# A nanobody against a Saccharibacter floricola nuclease

The target, a nuclease from Saccharibacter floricola or possibly one domain of it: MQNKPHPLTIIARKYNITMTPHELETILTEIGLSNSALARHVNRSEGNVRQWRKGVSKIPDDVAEWLREYHYFFQKNPPPQRKG

The starting binder, a 125-residue nanobody: QVQLVETGGGLVQTGGSLRLSCKASGRTSGISAMGWFRQAPGKERDFVAKIGWAYGYTTYADSVKGRFTISRDNASNMVYLLMNNLKPEDTAVYYCAARDVFRGPPGNLANANYWGQGTQVTVSS

Predicted complex (target, then binder):
């Protein structure tokens, strides 16, 4: 039995509670999503992304909701294996 | 790629209840949110309710809060709208909508990728 999500993380995702910089970092690391890639997906600037990661500005609720859904999709559909 | 089919519409008296269903089929693995809009004759489509696919976070239009409940069953790719305390002003064609995860944040599904054909709900006095 491997790692389970922390109960508070599950609750935050279910009720779309304000995403913390820690949750953001965790998701970005697991997916391998760069600042520029996230910015493109959510139609924001890289500067916005840096501020969210530093905790300088609040992560918008629509970004948080989407990122949680994207993370779920990624876990269910991991990238295809590359052919050499 | 995704087909949406609504069922459960009909005629009901004021104060009554209906449950609408929406079945998603096709390439459903990328759906990030589903929801309901309604359109009365001569009016624009209005947002009713939305539910996030993975975690079930819900959003409701103010006009339906406390009366309508959106829910989903991920295993069957179904979304439901339980409508209680129906009023004549709820009369409309109700449309199921869905947005895929690659289109960015879903908002209130205003620019949803996929739409059903609609089901008529008529609330009599």
């Amino acid at each position: 039995m491997q790692n389970k999500p922390h109960p508070l993380t599950i609750i935050a995702r279910k009720y779309n509670i304000t995403m913390t910089p820690h949750e953001l970092e965790t998701i970005l690391t697991e997916i391998g999503l760069s600042n520029s890639a996230l910015a493109r997906h959510v139609n924001r600037s890289e500067g916005n992304v840096r501020q969210w990661r530093k905790g300088v500005s609040k992560i918008p609720d629509d970004v948080a909701e989407w990122l949680r859904e994207y993370h779920y999709f990624f876990q269910k559909n991991p990238p295809p294996q590359r052919k050499g | 790629q995704v087909q949406l089919v609504e069922t459960g519409g009909g005629l009901v008296q004021t104060g009554g209840s209906l449950r609408l269903s929406c079945k998603a089929s096709g390439r459903t693995s990328g759906i990030s949110a589903m929801g309901w809009f309604r359109q009365a004759p001569g009016k624009e489509r209005d947002f009713v309710a939305k539910i996030g696919w993975a975690y079930g976070y819900t959003t409701y239009a103010d006009s339906v809060k406390g009366r309508f409940t959106i829910s989903r069953d991920n295993a069957s790719n179904m979304v439901y709208l339980l409508m209680n305390n129906l009023k004549p002003e709820d009369t409309a064609v109700y449309y199921c909508a869905a947005r895929d995860v690659f289109r960015g944040p879903p908002g209130n599904l205003a620019n949803a990728n996929y739409w059903g054909q609609g089901t008529q709900v008529t609330v009599s006095s």

## The site

The site is mostly helical. The target presents an aromatic patch (Trp66, Tyr70, Tyr72, Phe73), the acidic Asp62, Glu65 and Glu69, and a neighbouring stretch from Arg13 to Asn16. The binder meets it with three loops, CDR1, CDR2 and CDR3. Numbering is sequential along each chain and follows no antibody scheme.

Every structure and every effect on binding here comes from prediction, not measurement. Each round makes one or two mutations in the running best binder and is compared with it.

## CDR2 and CDR1 around target Glu69

Round 1 puts phenylalanine in place of Ala54 and glutamine in place of Tyr57, both in CDR2. Predicted binding is greatly reduced. Ala54 originally makes a backbone hydrogen bond to target Glu69 and rests against target Tyr72, while Tyr57 lies on target Tyr15 and Asn16. The variant cannot be placed reliably, so its contacts are unknown. Crowding at 54 and loss of the ring at 57 are both plausible causes.

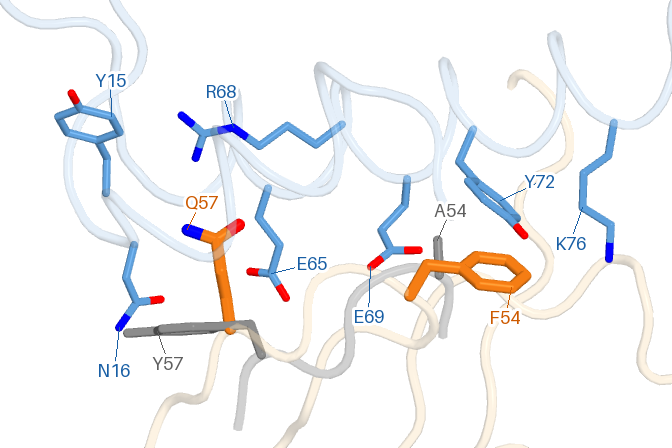
Phenylalanine in place of Ala54 and glutamine in place of Tyr57 near target Tyr15, Asn16, Glu69 and Tyr72, with old side chains gray, new ones orange and target residues blue. These views use one predicted model apiece and draw its polar contacts as dashes; the discussion ignores those that don't recur across predictions.

Round 2 tries alanine in place of Gly52 with leucine in place of Ala54, and comes out far behind in the prediction. Gly52 only grazes target Glu65 and Glu69, and no dependable pose emerges for the variant. Both mutations add bulk near a backbone hydrogen bond, which needs a close approach, but their effects cannot be separated here.

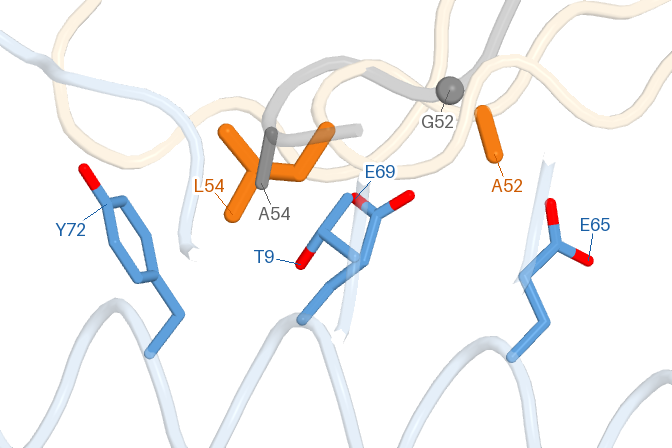
Alanine in place of Gly52 and leucine in place of Ala54, with target Glu65, Glu69 and Tyr72.

In round 3, glutamate in place of Ser32 in CDR1 is predicted to impair binding. The serine sits against target Glu69. The variant's position is uncertain, but repulsion between two neighbouring carboxylates is a likely explanation.

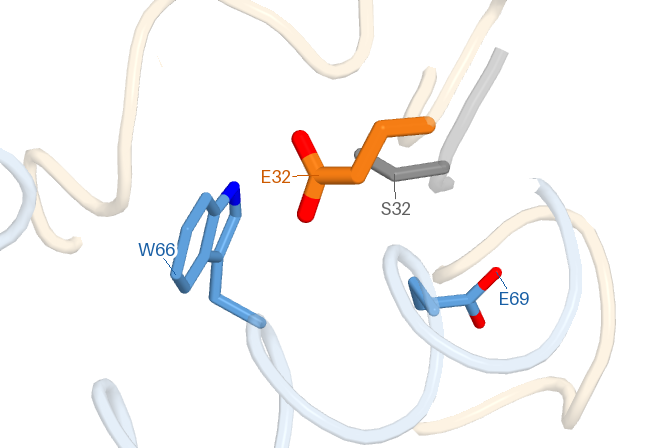
Glutamate in place of Ser32, with target Trp66 and Glu69.

## CDR3 and the target's aromatic patch

Round 4 combines lysine in place of Arg99 with serine in place of Pro106, both in CDR3. The pair is superior by the score and becomes the running best. Neither residue at 99 keeps a steady hold on the target. Pro106 brushes target Glu65 and Trp66, whereas the serine brushes only Glu65, and binder Val101 gains a contact with target Glu69. The loop may settle differently without the rigid proline, though neither mutation can be credited alone.

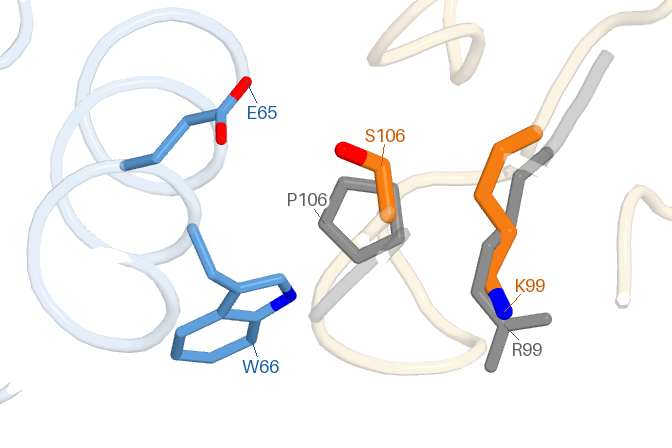
Lysine in place of Arg99 and serine in place of Pro106, with target Glu65 and Trp66.

With tyrosine in place of Phe102 in CDR3, round 5 is far inferior by the score. The phenylalanine nestles against target Tyr70 and Phe73, and the variant has no trustworthy pose. Tyrosine adds only a hydroxyl, which suggests a nonpolar ring suits this spot: a polar group buried without a partner is costly.

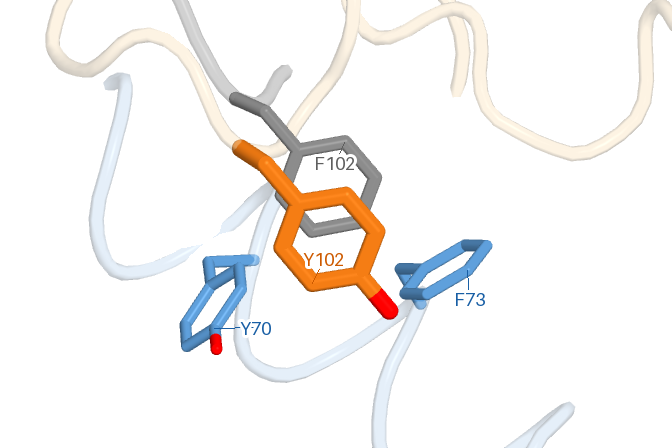
Tyrosine in place of Phe102, with target Tyr70 and Phe73.

Round 6 introduces tyrosine in place of Val101, and predicted binding is sharply reduced. Like the valine, the tyrosine makes a backbone hydrogen bond to target Trp66 and touches target Tyr70 and Phe73, but it loses target Glu69. Binder Phe102 also loses target Tyr70, although binder Tyr57 picks up target Glu65. The larger ring may be displacing its neighbour from the aromatic patch.

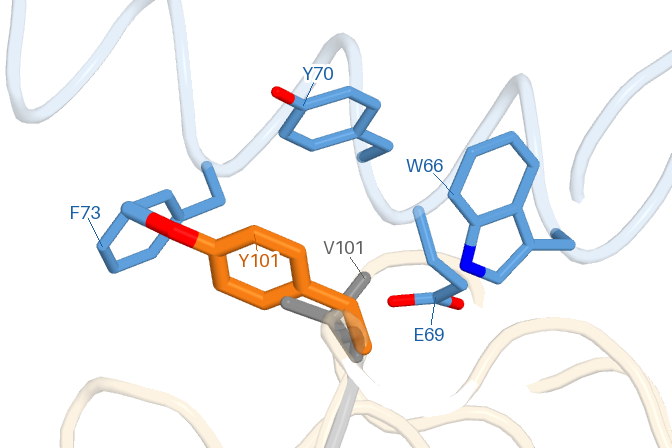
Tyrosine in place of Val101, with target Trp66, Glu69, Tyr70 and Phe73.

Round 7 has histidine in place of Ser29 and threonine in place of Gly30, in CDR1. Predicted binding is essentially unchanged, and the pair is not kept. Both original residues just skim target Phe73. The histidine skims Phe73 and target Asn77, while the threonine settles against Phe73. An extra contact at the rim need not bring a predicted gain.

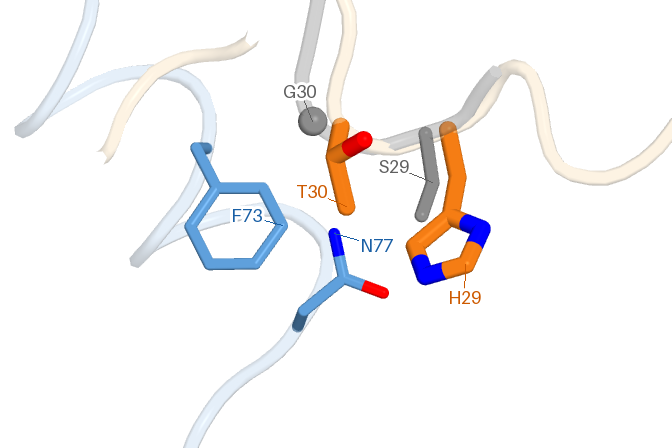
Histidine in place of Ser29 and threonine in place of Gly30, with target Phe73 and Asn77.

Threonine in place of Pro105, in round 8, is predicted to impair binding severely. This CDR3 proline rests on target Val42, Asp62 and Trp66. Threonine keeps the latter two but loses Val42, and a new hydrogen bond from binder Ser106 to target Glu65 does not compensate. Proline probably supplies both a compact nonpolar surface and a fixed loop shape.

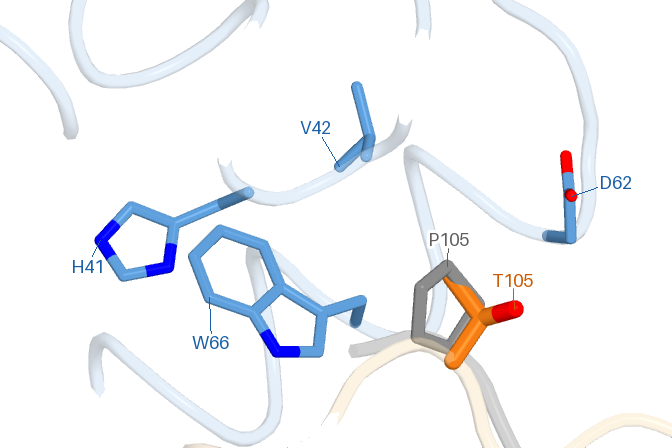
Threonine in place of Pro105, with target His41, Val42, Asp62 and Trp66.

## Target Glu65 and the periphery of CDR3

Round 9, with tyrosine in place of Lys50 in CDR2, comes out far behind in the prediction. The lysine forms a salt bridge with target Glu65. The variant cannot be positioned with confidence, and an uncharged tyrosine could not reproduce that pairing, so the positive charge probably matters.

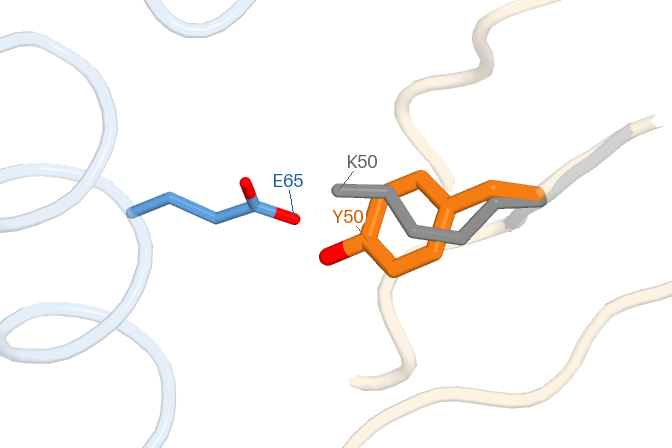
Tyrosine in place of Lys50 near target Glu65, with the variant laid onto the earlier design's pose.

In round 10, tyrosine in place of Ser106 is inferior by the score. The serine lightly touches target Glu65. The tyrosine makes only glancing contact with Glu65 and target Glu69, while binder Tyr57 gains Glu65. These contacts do not explain the loss, though a large ring may fit poorly beside the acidic pair.

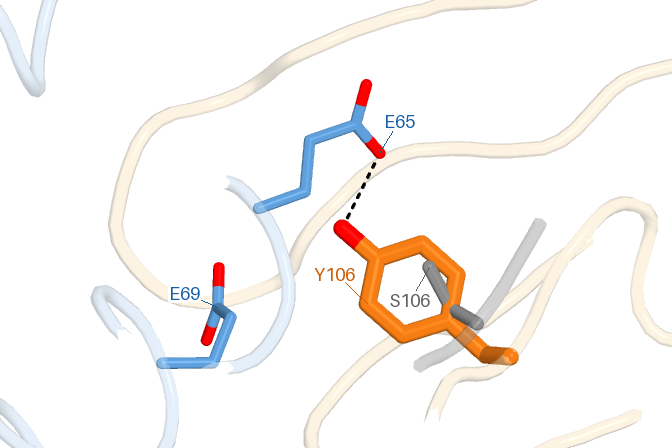
Tyrosine in place of Ser106, with target Glu65 and Glu69.

Round 11 puts aspartate in place of Asn113 in CDR3. Predicted binding is improved, and this becomes the running best. Neither residue makes a lasting contact with the target, and the only change noted is that binder Val101 loses target Phe73. The contacts leave the gain unexplained; an indirect effect on loop shape or charge is possible.

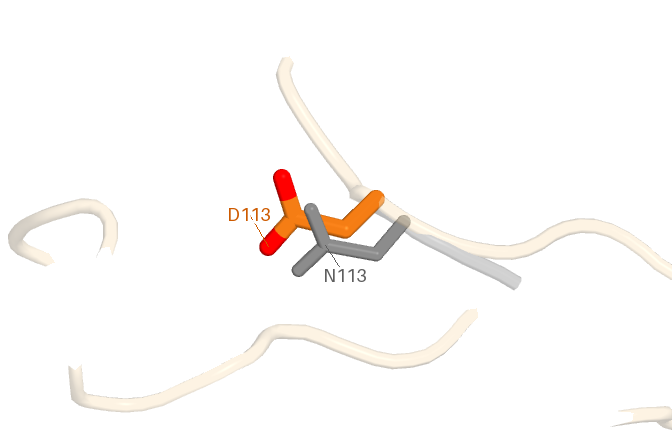
Aspartate in place of Asn113, with no target residue close enough to be drawn.

## Contact residues across the three loops

Round 12 pairs serine in place of Ala54 with glutamate in place of Tyr57, and is far inferior by the score. Ala54 still meets target Glu69 and Tyr72, and Tyr57 now covers target Lys14, Tyr15 and Asn16. The variant has no reliable pose. It slightly enlarges 54 and trades a broad ring for a negative charge near an acidic helix, and either could be responsible.

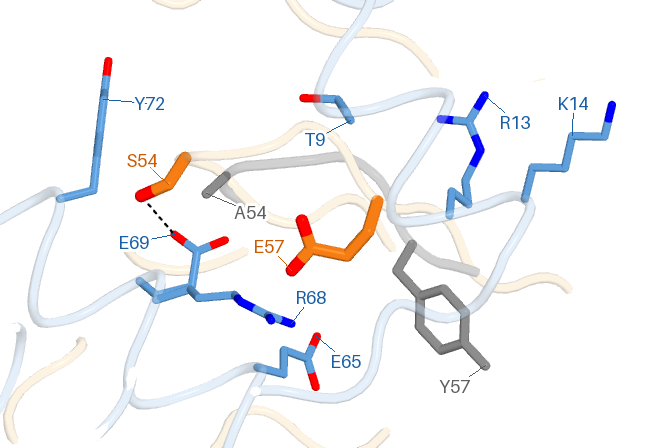
Serine in place of Ala54 and glutamate in place of Tyr57, with target Arg13, Lys14, Glu65, Glu69 and Tyr72.

Round 13 repeats glutamate in place of Ser32 on the present running best, and predicted binding is greatly reduced. The serine still lies against target Glu69, and the variant's placement is again uncertain. A loss in two backgrounds strengthens the case for charge repulsion, although added length could contribute.

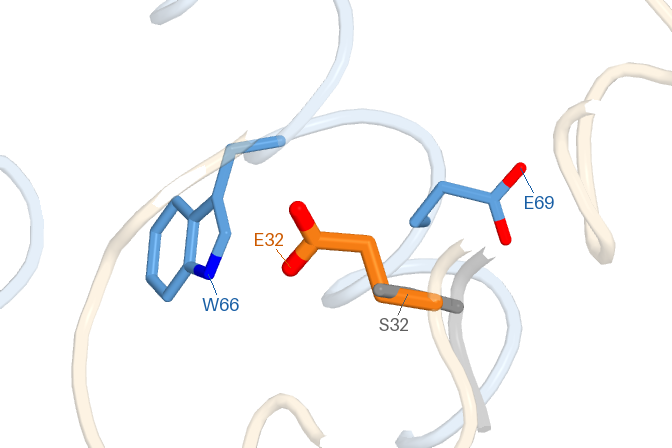
Glutamate in place of Ser32 near target Trp66 and Glu69, with the variant laid onto the earlier design's pose.

Serine in place of Phe102 leaves round 14 far behind in the prediction. It removes the ring that meets target Tyr70 and Phe73, and no convincing pose remains. Together with round 5, this suggests the position needs a side chain that is both sizeable and nonpolar.

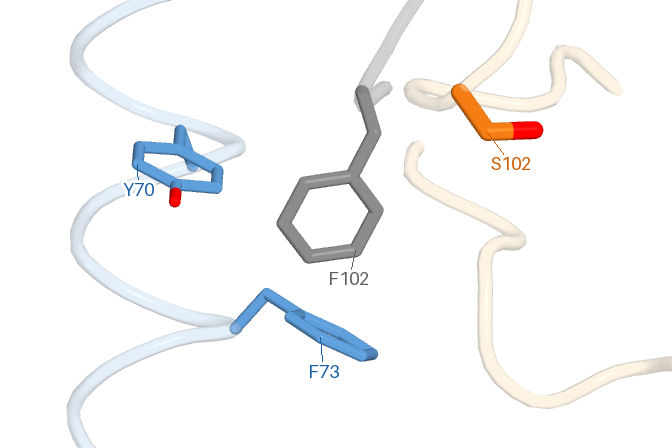
Serine in place of Phe102, with target Tyr70 and Phe73.

Round 15 tests leucine in place of Ala54 alone, which is predicted to impair binding heavily. The alanine's contacts with target Glu69 and Tyr72 give way to an unresolved pose. Leucine is therefore harmful in the prediction without the Gly52 mutation of round 2, probably because its bulk holds the loop away from the helix.

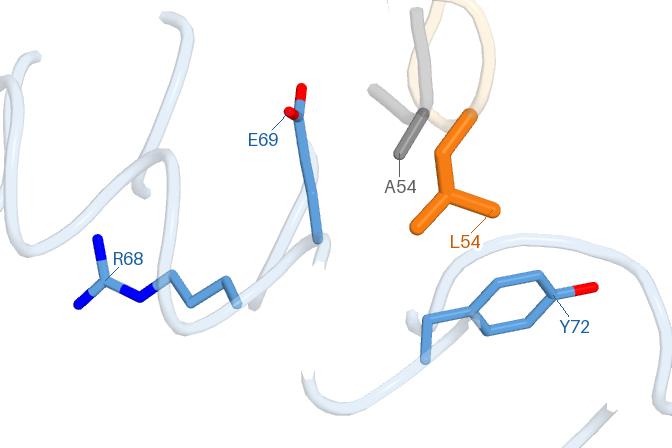
Leucine in place of Ala54, with target Arg68, Glu69 and Tyr72.

Round 16 brings methionine in place of Tyr57 and phenylalanine in place of Pro105. Predicted binding is much reduced. Tyr57 had covered target Lys14 to Asn16, and Pro105 target Val42, Asp62 and Trp66; the variant cannot be placed dependably. Both replacements are hydrophobic, so shape may matter at one or both positions.

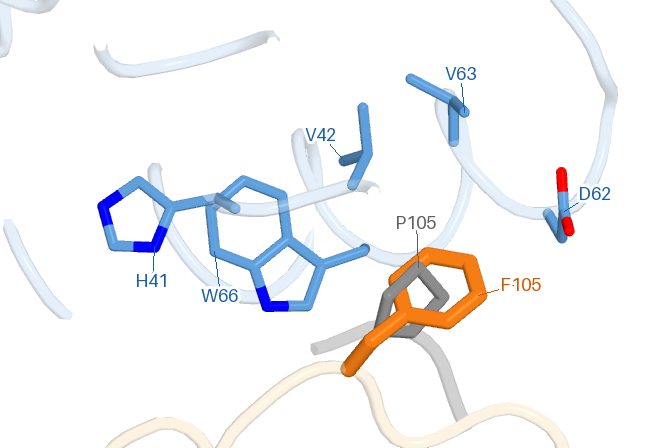
Phenylalanine in place of Pro105, with target His41, Val42, Asp62, Val63 and Trp66.

## The CDR2 backbone and the area around target Phe73

In round 17, glycine in place of Ala54 comes out ahead in the prediction and becomes the running best. Glycine keeps the backbone hydrogen bond to target Glu69 but gives up target Tyr72. Binder Tyr55 gains its own backbone hydrogen bond to Glu69, binder Tyr57 gains target Glu65, and binder Val101 loses Glu69. Removing the methyl group plausibly lets the loop lie closer or bend more freely, consistent with the losses for every variant carrying a larger residue here.

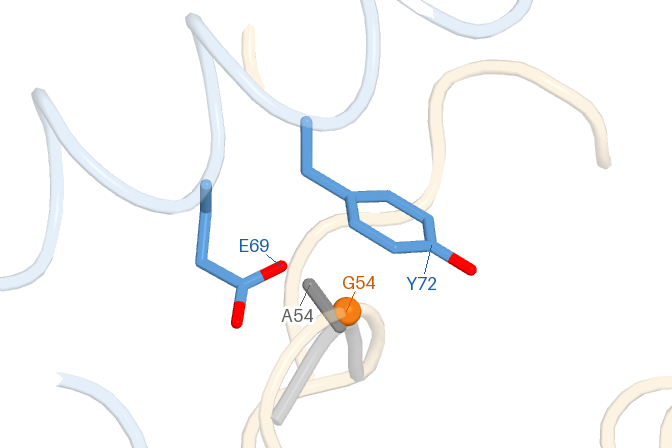
Glycine in place of Ala54, with target Glu69 and Tyr72.

Round 18, with valine in place of Gly56 in CDR2, is far inferior by the score. The glycine has only fleeting contact with target Lys14 and Glu69, and the variant yields no firm pose. Such slight contacts explain little, but the loop may need backbone angles that a branched valine resists.

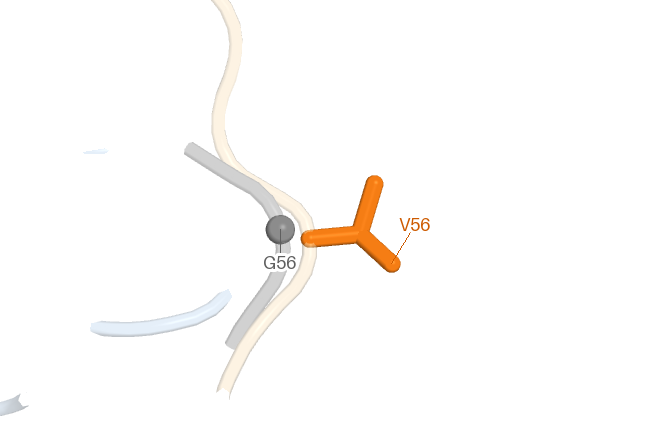
Valine in place of Gly56, with no target residue close enough to be drawn.

Round 19 puts methionine in place of Gly30 and asparagine in place of Val101, and is predicted to impair binding greatly. Gly30 grazes target Phe73, while Val101 lies on target Trp66 and Tyr70 and hydrogen-bonds to Trp66 through the backbone. The variant's contacts cannot be established. A polar amide may suit the aromatic patch poorly, but the methionine could also be responsible.

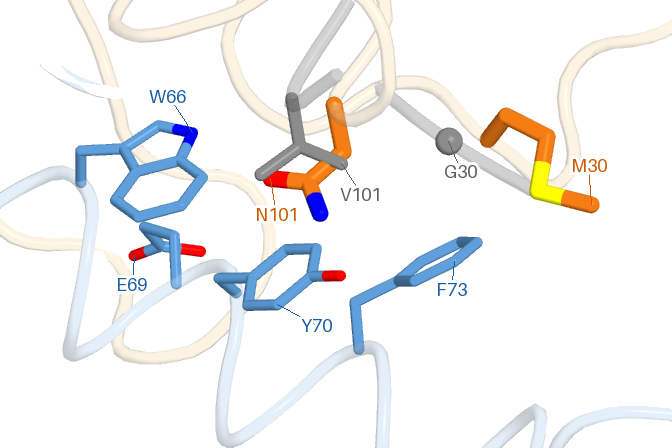
Methionine in place of Gly30 and asparagine in place of Val101, with target Trp66, Glu69, Tyr70 and Phe73.

## The whole interface

The best design overall is that of round 17: QVQLVETGGGLVQTGGSLRLSCKASGRTSGISAMGWFRQAPGKERDFVAKIGWGYGYTTYADSVKGRFTISRDNASNMVYLLMNNLKPEDTAVYYCAAKDVFRGPSGNLANADYWGQGTQVTVSS

It carries glycine in place of Ala54, lysine in place of Arg99, serine in place of Pro106 and aspartate in place of Asn113. It is far superior to the start by the score, though its predicted interface is only moderately confident.

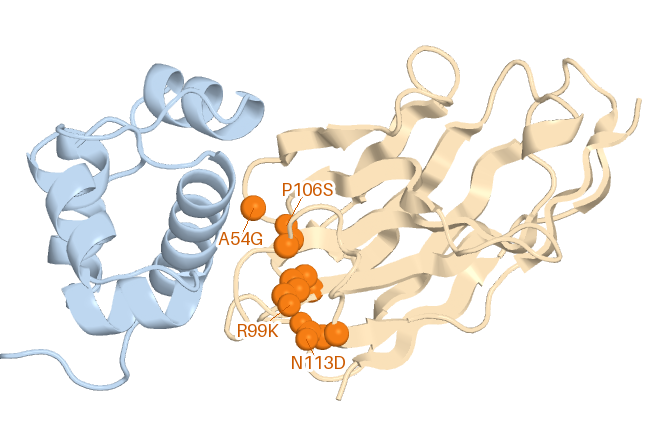
The final complex, with the target pale blue, the binder pale orange and side chains that differ from the start as orange spheres.

Against the target's acidic residues, the predictions favor a positive charge at binder position 50 for Glu65 and a small, uncharged Ser32 beside Glu69. They favor glycine at binder positions 54 and 56, with 54 and 55 making backbone hydrogen bonds to target Glu69. Binder Tyr55 hydrogen-bonds to target Arg13 and rests on target Arg68 and Tyr72, but was never mutated. Binder Tyr57 covers target Lys14 to Asn16 and was only replaced alongside other mutations, so the need for its ring is less certain.

Against the aromatic patch, the predictions favor closely fitted nonpolar side chains: binder Val101 on target Trp66 and Tyr70, binder Phe102 on target Tyr70 and Phe73, and binder Pro105 on target Val42 and Trp66. Binder Lys99, Ser106 and Asp113 accompany predicted gains with little or no direct contact. They disfavor an acid at binder position 32, loss of the charge at 50, added bulk at 54, 56, 101 or 106, and polar replacements at 102 or 105.